Researcher: How does a helix grip a broad, largely hydrophobic face of β-strands, with few charges to pair with? That is the problem for this 74-residue minibinder against a PorT family protein from Phaeodactylibacter.

Target: MMPKTVWVLLALLTSTSLAGQAEFSWGVELYPNFSSRRLVAQTTEFDQEEADRLENLEVARFSYSAGVAGYWRTDRIGFKTGLFFTESGYETRRQEIDPREGAPNGADSKRVQYAHQYLEIPGELLFYQNLNAKNDFLFSMGISAAVNLSNRERTTFLIGDTNDRQTQTAPGNFASLGFSFISGLGWEHRFAQFSLSLQPTFQFWLRGLLNDESAIFNRNLYSVGLRAGVKF

Starting binder: QYRYSKDSGTLGMSDDEYLEFISKLAFAHARYALQLARPIAKQFGGDLVDAVDDALDAVDEAAEAAERFFRRRR

Co-folded model of the target and the binder:
């Protein structure tokens, strides 16, 4: 039986051979999106009332990814990898402040944003369908690996018409390494010296935010948005 | 015969087989993306949820039409 290192080496050699026959391009991509989370109970003994409360409280927030990518293409099939900075997370609806909590300037409510930042390396297969001389239909799918860089909690305290904002490191034992599935569907237009792409995209994280098996609830992030890119 | 091996960039698929393959992936993608978007749309209002539901119905109808199209060609 061949060990895993041999399979990795064969994959690298295959990628090198494909790159030798393929056209290489590079580019930059932006992924504005709305990110949220799926609540995951890690025990069968959990408070359903608390789960329902969290589902009503926690909502999607605007997030983004940006980075550089390399593309290899042979006719209809391609491969993409790259290096991306990703901010993902979720936020809460406006909620009342517990009187015991104490609020700056007498605020009566708050909104909390959770932002988790990553350095992300995707590996995606690209499937092209030519439409005409300048346009391709594009489908992509793949996996990404991500290293957690920071975890931030921003609380906005609401005081009538004014806001007081506090940012801190989010409490919790967050996983250092994450994996996600990414899929995109869209269109690429060729100009003389570059191509533009636009891909409705979703990303689904395969592991929870927390590295804590004793937590009653964990959260798997996901996002839906639009990847836009320029390729040279 | 040698011509057939020259189509290796298509995963060994004919043009019709490839079109069916990529179409199935595209419909699955669209359905899943819209399902993920539905709870997000709900936080912005019922009209947007209705639009997402209409789009899901349209994807399902297109997928059924595509299945009939490819079945006839097999």
């Amino acid at each position: 039986m061949m060990p895993k290192t041999v399979w990795v080496l064969l994959a690298l050699l295959t990628s090198t051979s494909l790159a030798g026959q393929a056209e290489f391009s590079w580019g930059v991509e932006l992924y504005p999106n709305f990110s949220s989370r799926r609540l995951v109970a890690q025990t069968t003994e959990f408070d359903q009332e608390e789960a329902d409360r969290l589902e009503n409280l926690e909502v999607a927030r605007f997030s983004y990814s940006a980075g550089v990518a390399g593309y290899w293409r042979t006719d209809r099939i391609g491969f993409k990898t790259g290096l991306f900075f990703t901010e993902s997370g979720y936020e809460t609806r406006r909620q009342e402040i517990d009187p015991r909590e104490g609020a700056p300037n007498g605020a009566d409510s708050k909104r909390v944003q959770y932002a988790h930042q990553y350095l992300e390396i995707p590996g995606e297969l690209l499937f092209y369908q030519n439409l005409n001389a300048k346009n391709d239909f594009l489908f992509s799918m793949g996996i990404s690996a991500a290293v957690n860089l920071s975890n931030r909690e921003r609380t906005t305290f609401l005081i009538g018409d004014t806001n007081d904002r506090q940012t801190q490191t989010a409490p919790g034992n967050f996983a250092s390494l994450g994996f996600s599935f990414i899929s995109g569907l869209g269109w690429e237009h060729r100009f003389a010296q570059f191509s533009l792409s636009l891909q409705p995209t979703f990303q689904f994280w395969l592991r929870g935010l927390l590295n804590d098996e004793s937590a009653i609830f964990n959260r798997n992030l996901y996002s839906v948005g639009l990847r836009a890119g320029v390729k040279f | 015969q040698y011509r057939y091996s020259k189509d290796s960039g298509t995963l060994g698929m004919s043009d019709d087989e490839y079109l069916e393959f990529i179409s199935k992936l595209a419909f699955a993608h669209a359905r899943y993306a819209l399902q993920l978007a539905r709870p997000i749309a709900k936080q912005f209002g019922g009209d947007l949820v209705d639009a997402v539901d209409d789009a899901l119905d349209a994807v399902d109808e297109a997928a059924e039409a595509a299945e009939r199209f490819f079945r006839r060609r097999r």

Modeller: Its first helix lies across the strands, meeting their aromatic and aliphatic side chains, with polar contacts at both ends and near the middle. Structures and binding effects alike are computed here, not measured.

Researcher: Take the starting design as the reference. Would D15E, early in that helix, leave it binding any differently?

Modeller: Yes, more weakly, by prediction. Glutamate keeps aspartate's salt bridge to target Arg76, while binder Ala26 loses touch with target Leu185. These contacts don't clearly explain the decline. The reference stays.

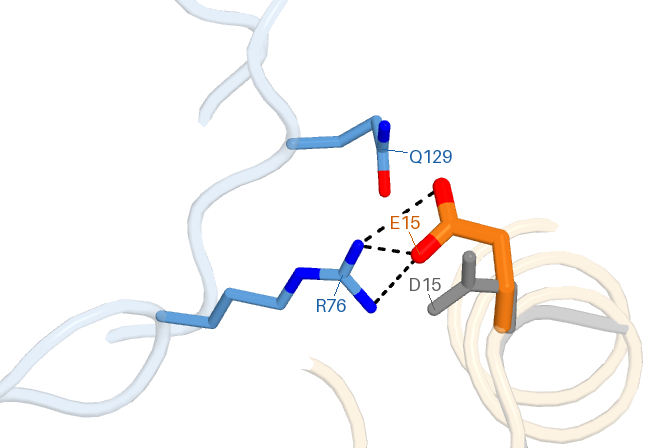
D15E near target Arg76 and Gln129, with the old side chain gray, the new one orange and target residues blue. Here and below, any dashes link polar atoms that lie close in one sampled model; the discussion ignores those that don't recur across predictions.

Researcher: Is complex formation favoured or disfavoured by I22G/I40G?

Modeller: Strongly disfavoured, the prediction says, and the candidate cannot be placed reliably. In the reference, Ile22 meets target Phe127, Phe137 and Phe139, and Ile40 meets target Phe34 and Ala60. Glycines remove both hydrophobic side chains and may loosen the helix, though their effects can't be separated.

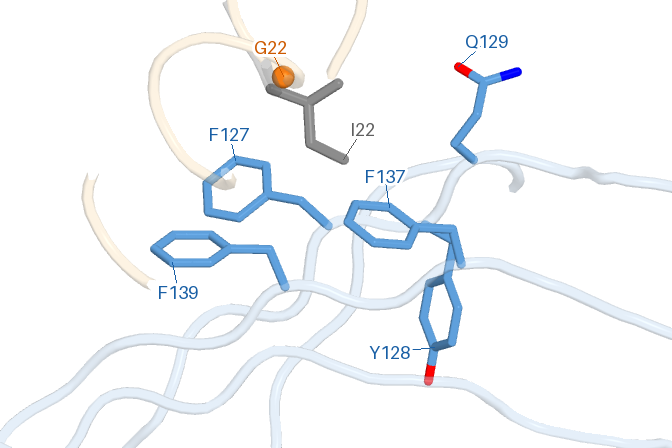
I22G laid onto the earlier pose, near target Phe127, Phe137 and Phe139.

Researcher: Does L19N represent an improvement?

Modeller: No, predicted binding is neither better nor worse. Leucine rests against target Gln129, whereas asparagine hydrogen-bonds to it, and nearby contacts rearrange. It looks like an even trade, and it isn't kept.

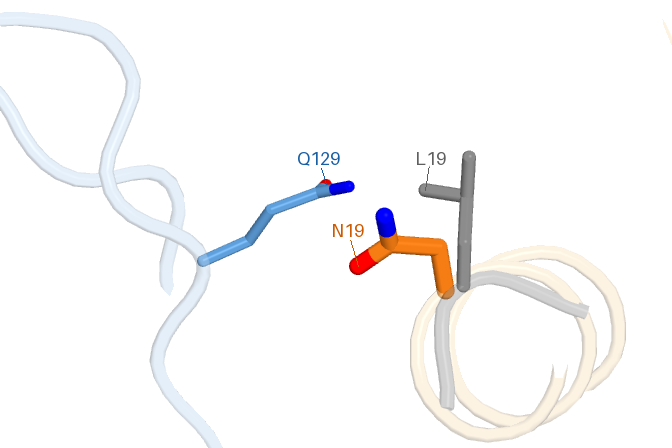
L19N beside target Gln129.

Researcher: True or false: A26L/F44K changes binding very little.

Modeller: False; modelled binding deteriorates sharply. Leu26 keeps alanine's contact with target Phe137 but loses Leu185, Lys44 only grazes target Phe34 where phenylalanine lay against it, and the binder shifts. Crowding at 26, the missing ring at 44, or both could be responsible.

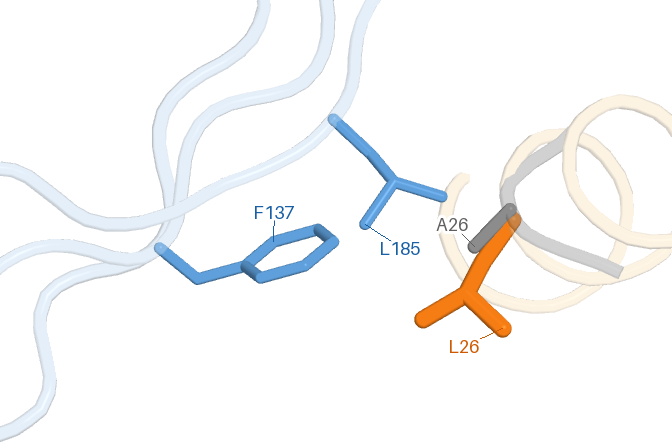
A26L beside target Phe137 and Leu185.

Researcher: If we swap in L25I/A33L, does the binder hold on any differently?

Modeller: Yes, it is expected to lose some hold. Position 25 still meets target Phe139. Leu33 reaches target Pro200, Thr201, Phe202 and Val224, where alanine only brushes the last two. However, binder His29 loses its hydrogen bond to the target's Pro200 backbone. That, or β-branched isoleucine's poorer fit in a helix, may outweigh the added contact.

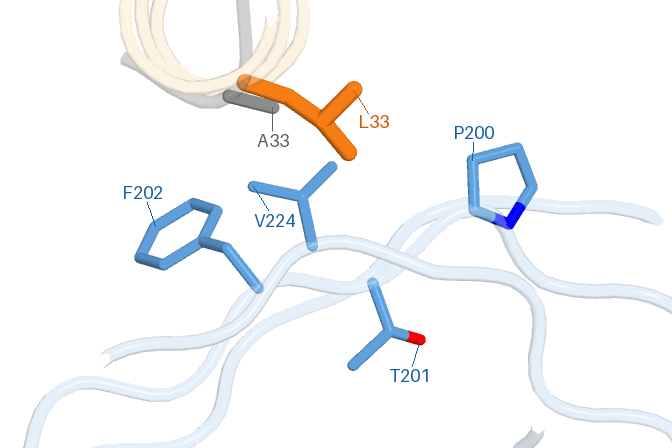
A33L among target Pro200, Thr201, Phe202 and Val224.

Researcher: Would A33F alone bind any differently from the reference?

Modeller: Yes, more strongly in the prediction, so it becomes the reference. Phenylalanine covers target Pro200, Thr201, Phe202 and Val224 with no contact lost elsewhere. Its ring probably buries surface that alanine is too short to cover.

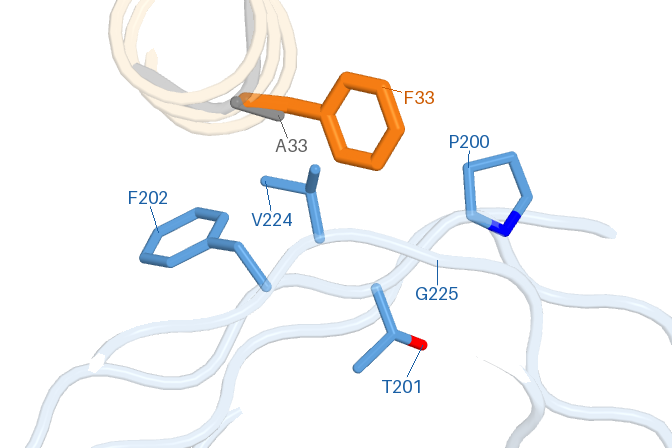
A33F among target Pro200, Thr201, Phe202 and Val224.

Researcher: Does L11I/Y32R favour or disfavour the complex?

Modeller: It is predicted to disfavour it heavily, leaving no dependable pose. In the reference, loop residue Leu11 touches target Ile77 and Phe127, and Tyr32 lies against target Phe202. A charge beside that hydrophobic patch may be costly, but the loop change could contribute too.

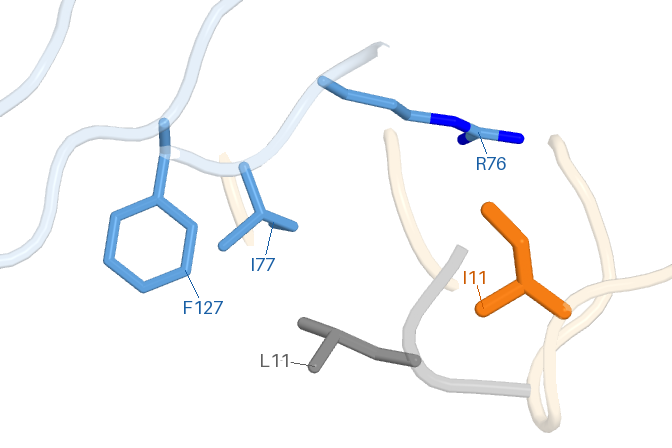
L11I laid onto the earlier pose, near target Arg76, Ile77 and Phe127.

Researcher: Is the Y2H/Y32I candidate an improvement?

Modeller: Yes, a predicted improvement, and both changes join A33F in the reference. Loop position 2 has no lasting target contact with either residue. Ile32 meets target Phe202 as tyrosine does, and a compact, wholly nonpolar side chain may fit there better, though neither change is tested alone.

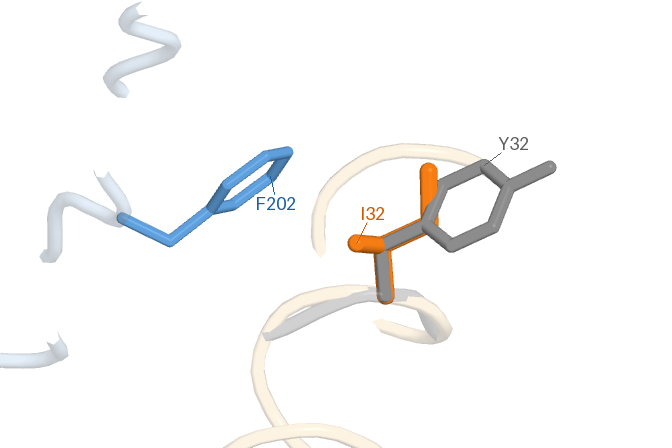
Y32I beside target Phe202.

Researcher: True or false: Y18Q makes little difference against this reference.

Modeller: False; computed binding weakens. Tyr18 lies against target Arg76 and Tyr128 and hydrogen-bonds to both backbones, while glutamine scarcely reaches Arg76. Binder Leu19, Ile22 and Ala26 also lose contacts, suggesting that the ring helps seat this end of the helix.

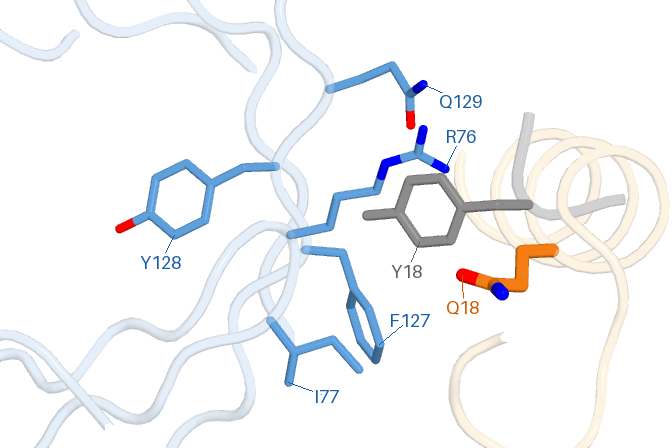
Y18Q near target Arg76 and Tyr128.

Researcher: With R3H swapped in, does the hold change?

Modeller: Not really; it is modelled as about the same. Neither residue at this loop position engages the target consistently, which probably explains it. The reference keeps arginine.

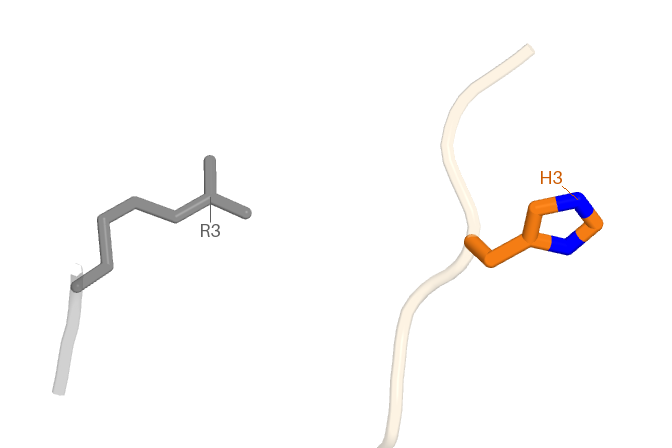
R3H, with the old binder laid onto the new pose and no target residue close enough to draw.

Researcher: Would D15E, now on the current reference, alter binding?

Modeller: No, essentially no difference is predicted, and it isn't kept. This time glutamate only skims target Arg76, giving up aspartate's salt bridge. The bridge therefore seems dispensable here, and the contacts don't explain why the earlier D15E fares worse.

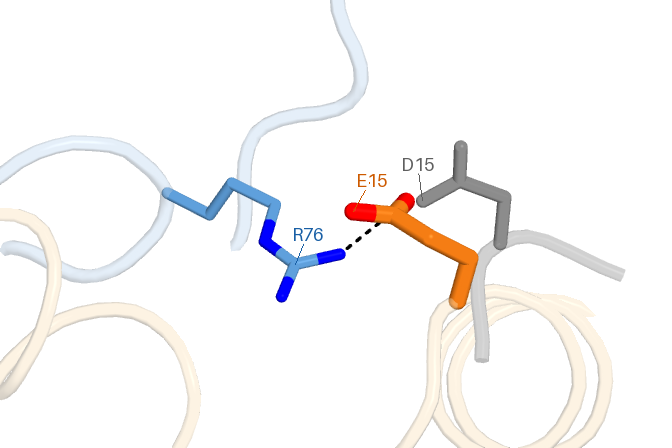
D15E beside target Arg76.

Researcher: Is complex formation favoured or disfavoured by F33M/I40D?

Modeller: Greatly disfavoured, as modelled. Methionine reaches the same target residues as Phe33. Asp40 keeps isoleucine's contact with target Ala60 but loses Phe34, and contacts drop away at binder positions 18, 22 and 26. A carboxylate in nonpolar surroundings is a likely cost, although losing the ring at 33 may matter too.

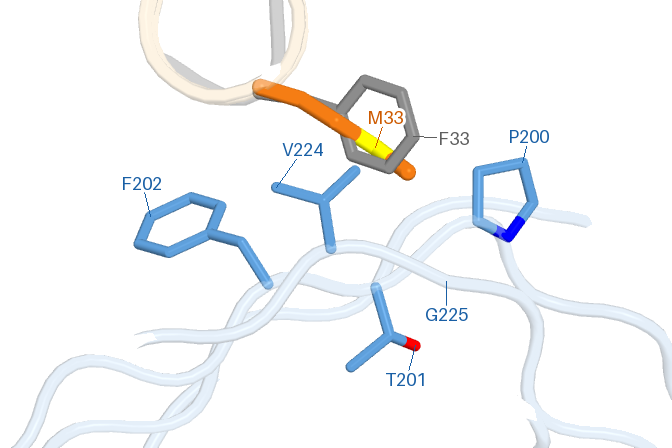
F33M among target Pro200, Thr201, Phe202 and Val224.

Researcher: Does D15Q/I22S improve on the reference?

Modeller: No, it is a predicted regression. Neutral Gln15 cannot form the salt bridge to target Arg76. Ser22 trades contact with target Phe127, Phe137 and Phe139 for a hydrogen bond to Gln129. The changes come together, but that bond probably cannot repay uncovering the aromatic cluster.

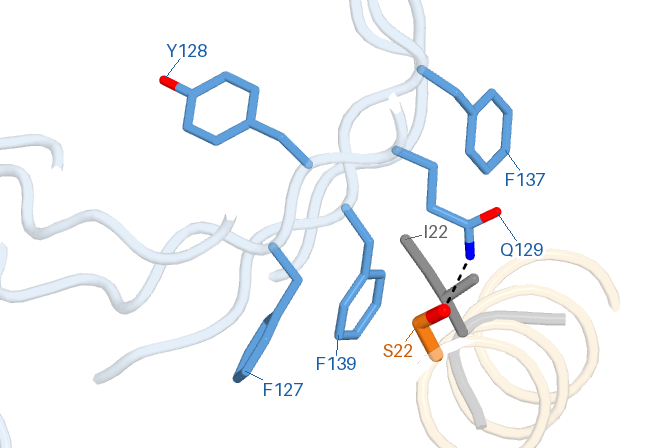
I22S near target Phe127, Gln129, Phe137 and Phe139.

Researcher: True or false: A26S changes binding very little.

Modeller: True, according to the prediction. Serine sits against target Phe137 and Leu185 just as alanine does, and is apparently small enough to fit. The reference keeps alanine.

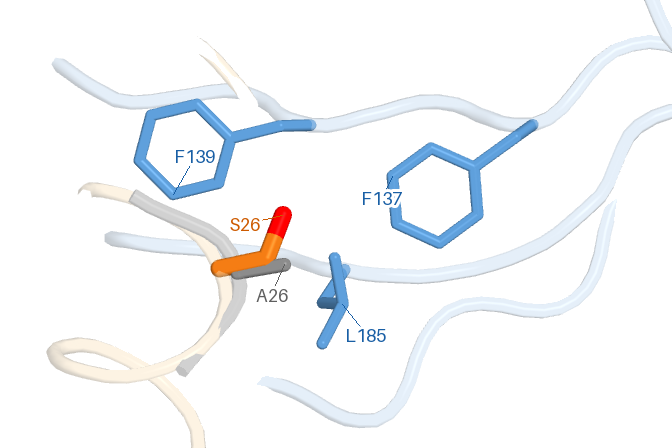
A26S near target Phe137, Phe139 and Leu185.

Researcher: And if we swap in A26G, does the binder hold on differently?

Modeller: Not really; the expected hold is about the same, so alanine stays. Glycine loses target Phe137 and hardly reaches Leu185, which suggests that alanine's contacts contribute little.

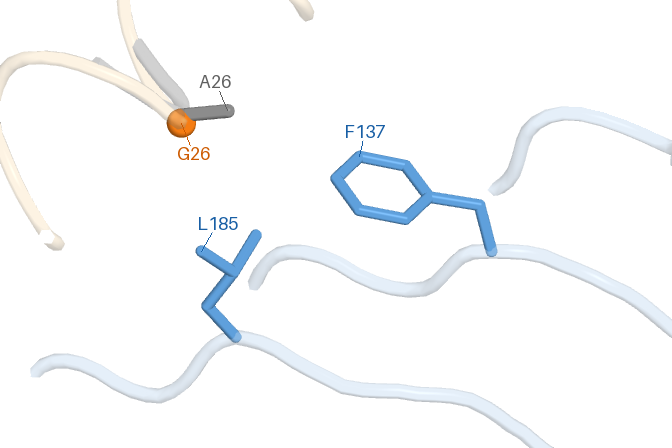
A26G beside target Phe137 and Leu185.

Researcher: Would F21D/A37V leave binding any different?

Modeller: Yes, it is predicted to be weaker. Val37 makes fuller contact with target Val224 than alanine does, but Asp21 gives up phenylalanine's contact with target Phe127, and binder Ile22 and Ala26 lose contacts too. Replacing a ring with a charge plausibly outweighs any gain from valine.

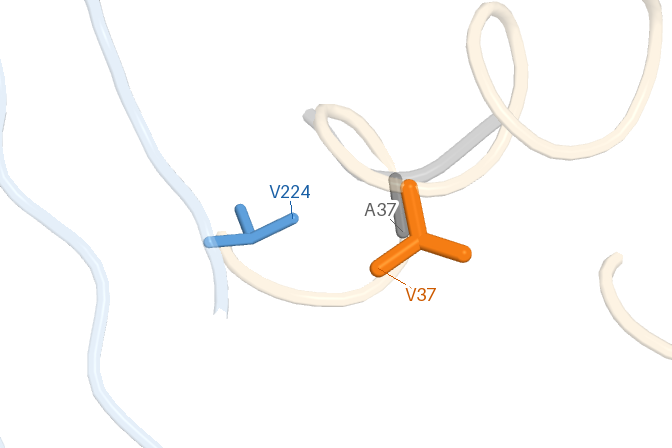
A37V beside target Val224.

Researcher: Which design comes out best overall?

Modeller: The one carrying Y2H/Y32I/A33F, which is predicted to bind better than the start and has a confidently modelled interface.

Its sequence: QHRYSKDSGTLGMSDDEYLEFISKLAFAHARIFLQLARPIAKQFGGDLVDAVDDALDAVDEAAEAAERFFRRRR

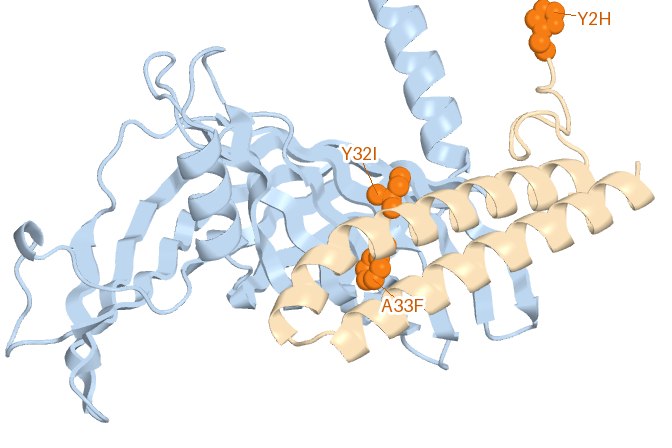
The whole final complex, with the target pale blue, the binder pale orange and the Y2H/Y32I/A33F side chains as orange spheres.

Researcher: So what does this target want from a binder?

Modeller: The predictions favour a long hydrophobic helix face matched to the strands. The clearest gain is binder Phe33 over the target's Pro200, Thr201, Phe202 and Val224, and binder Tyr18 is preferred to glutamine, offering both a ring and hydrogen bonds to the target backbone. Paired changes suggest, less firmly, keeping binder Phe21 and Ile22 at the aromatic cluster around target Phe127, Ile32 against target Phe202, and Ile40 and Phe44 against target Phe34. Binder His29, Leu36 and Gln43 also line the interface, but no candidate varies them.

Small residues suffice at binder position 26, and the salt bridge from position 15 appears optional in the final design. The predictions argue against putting glycine, serine or charges in place of the large hydrophobic side chains, and against adding contact in one spot at the expense of the rest of the helix.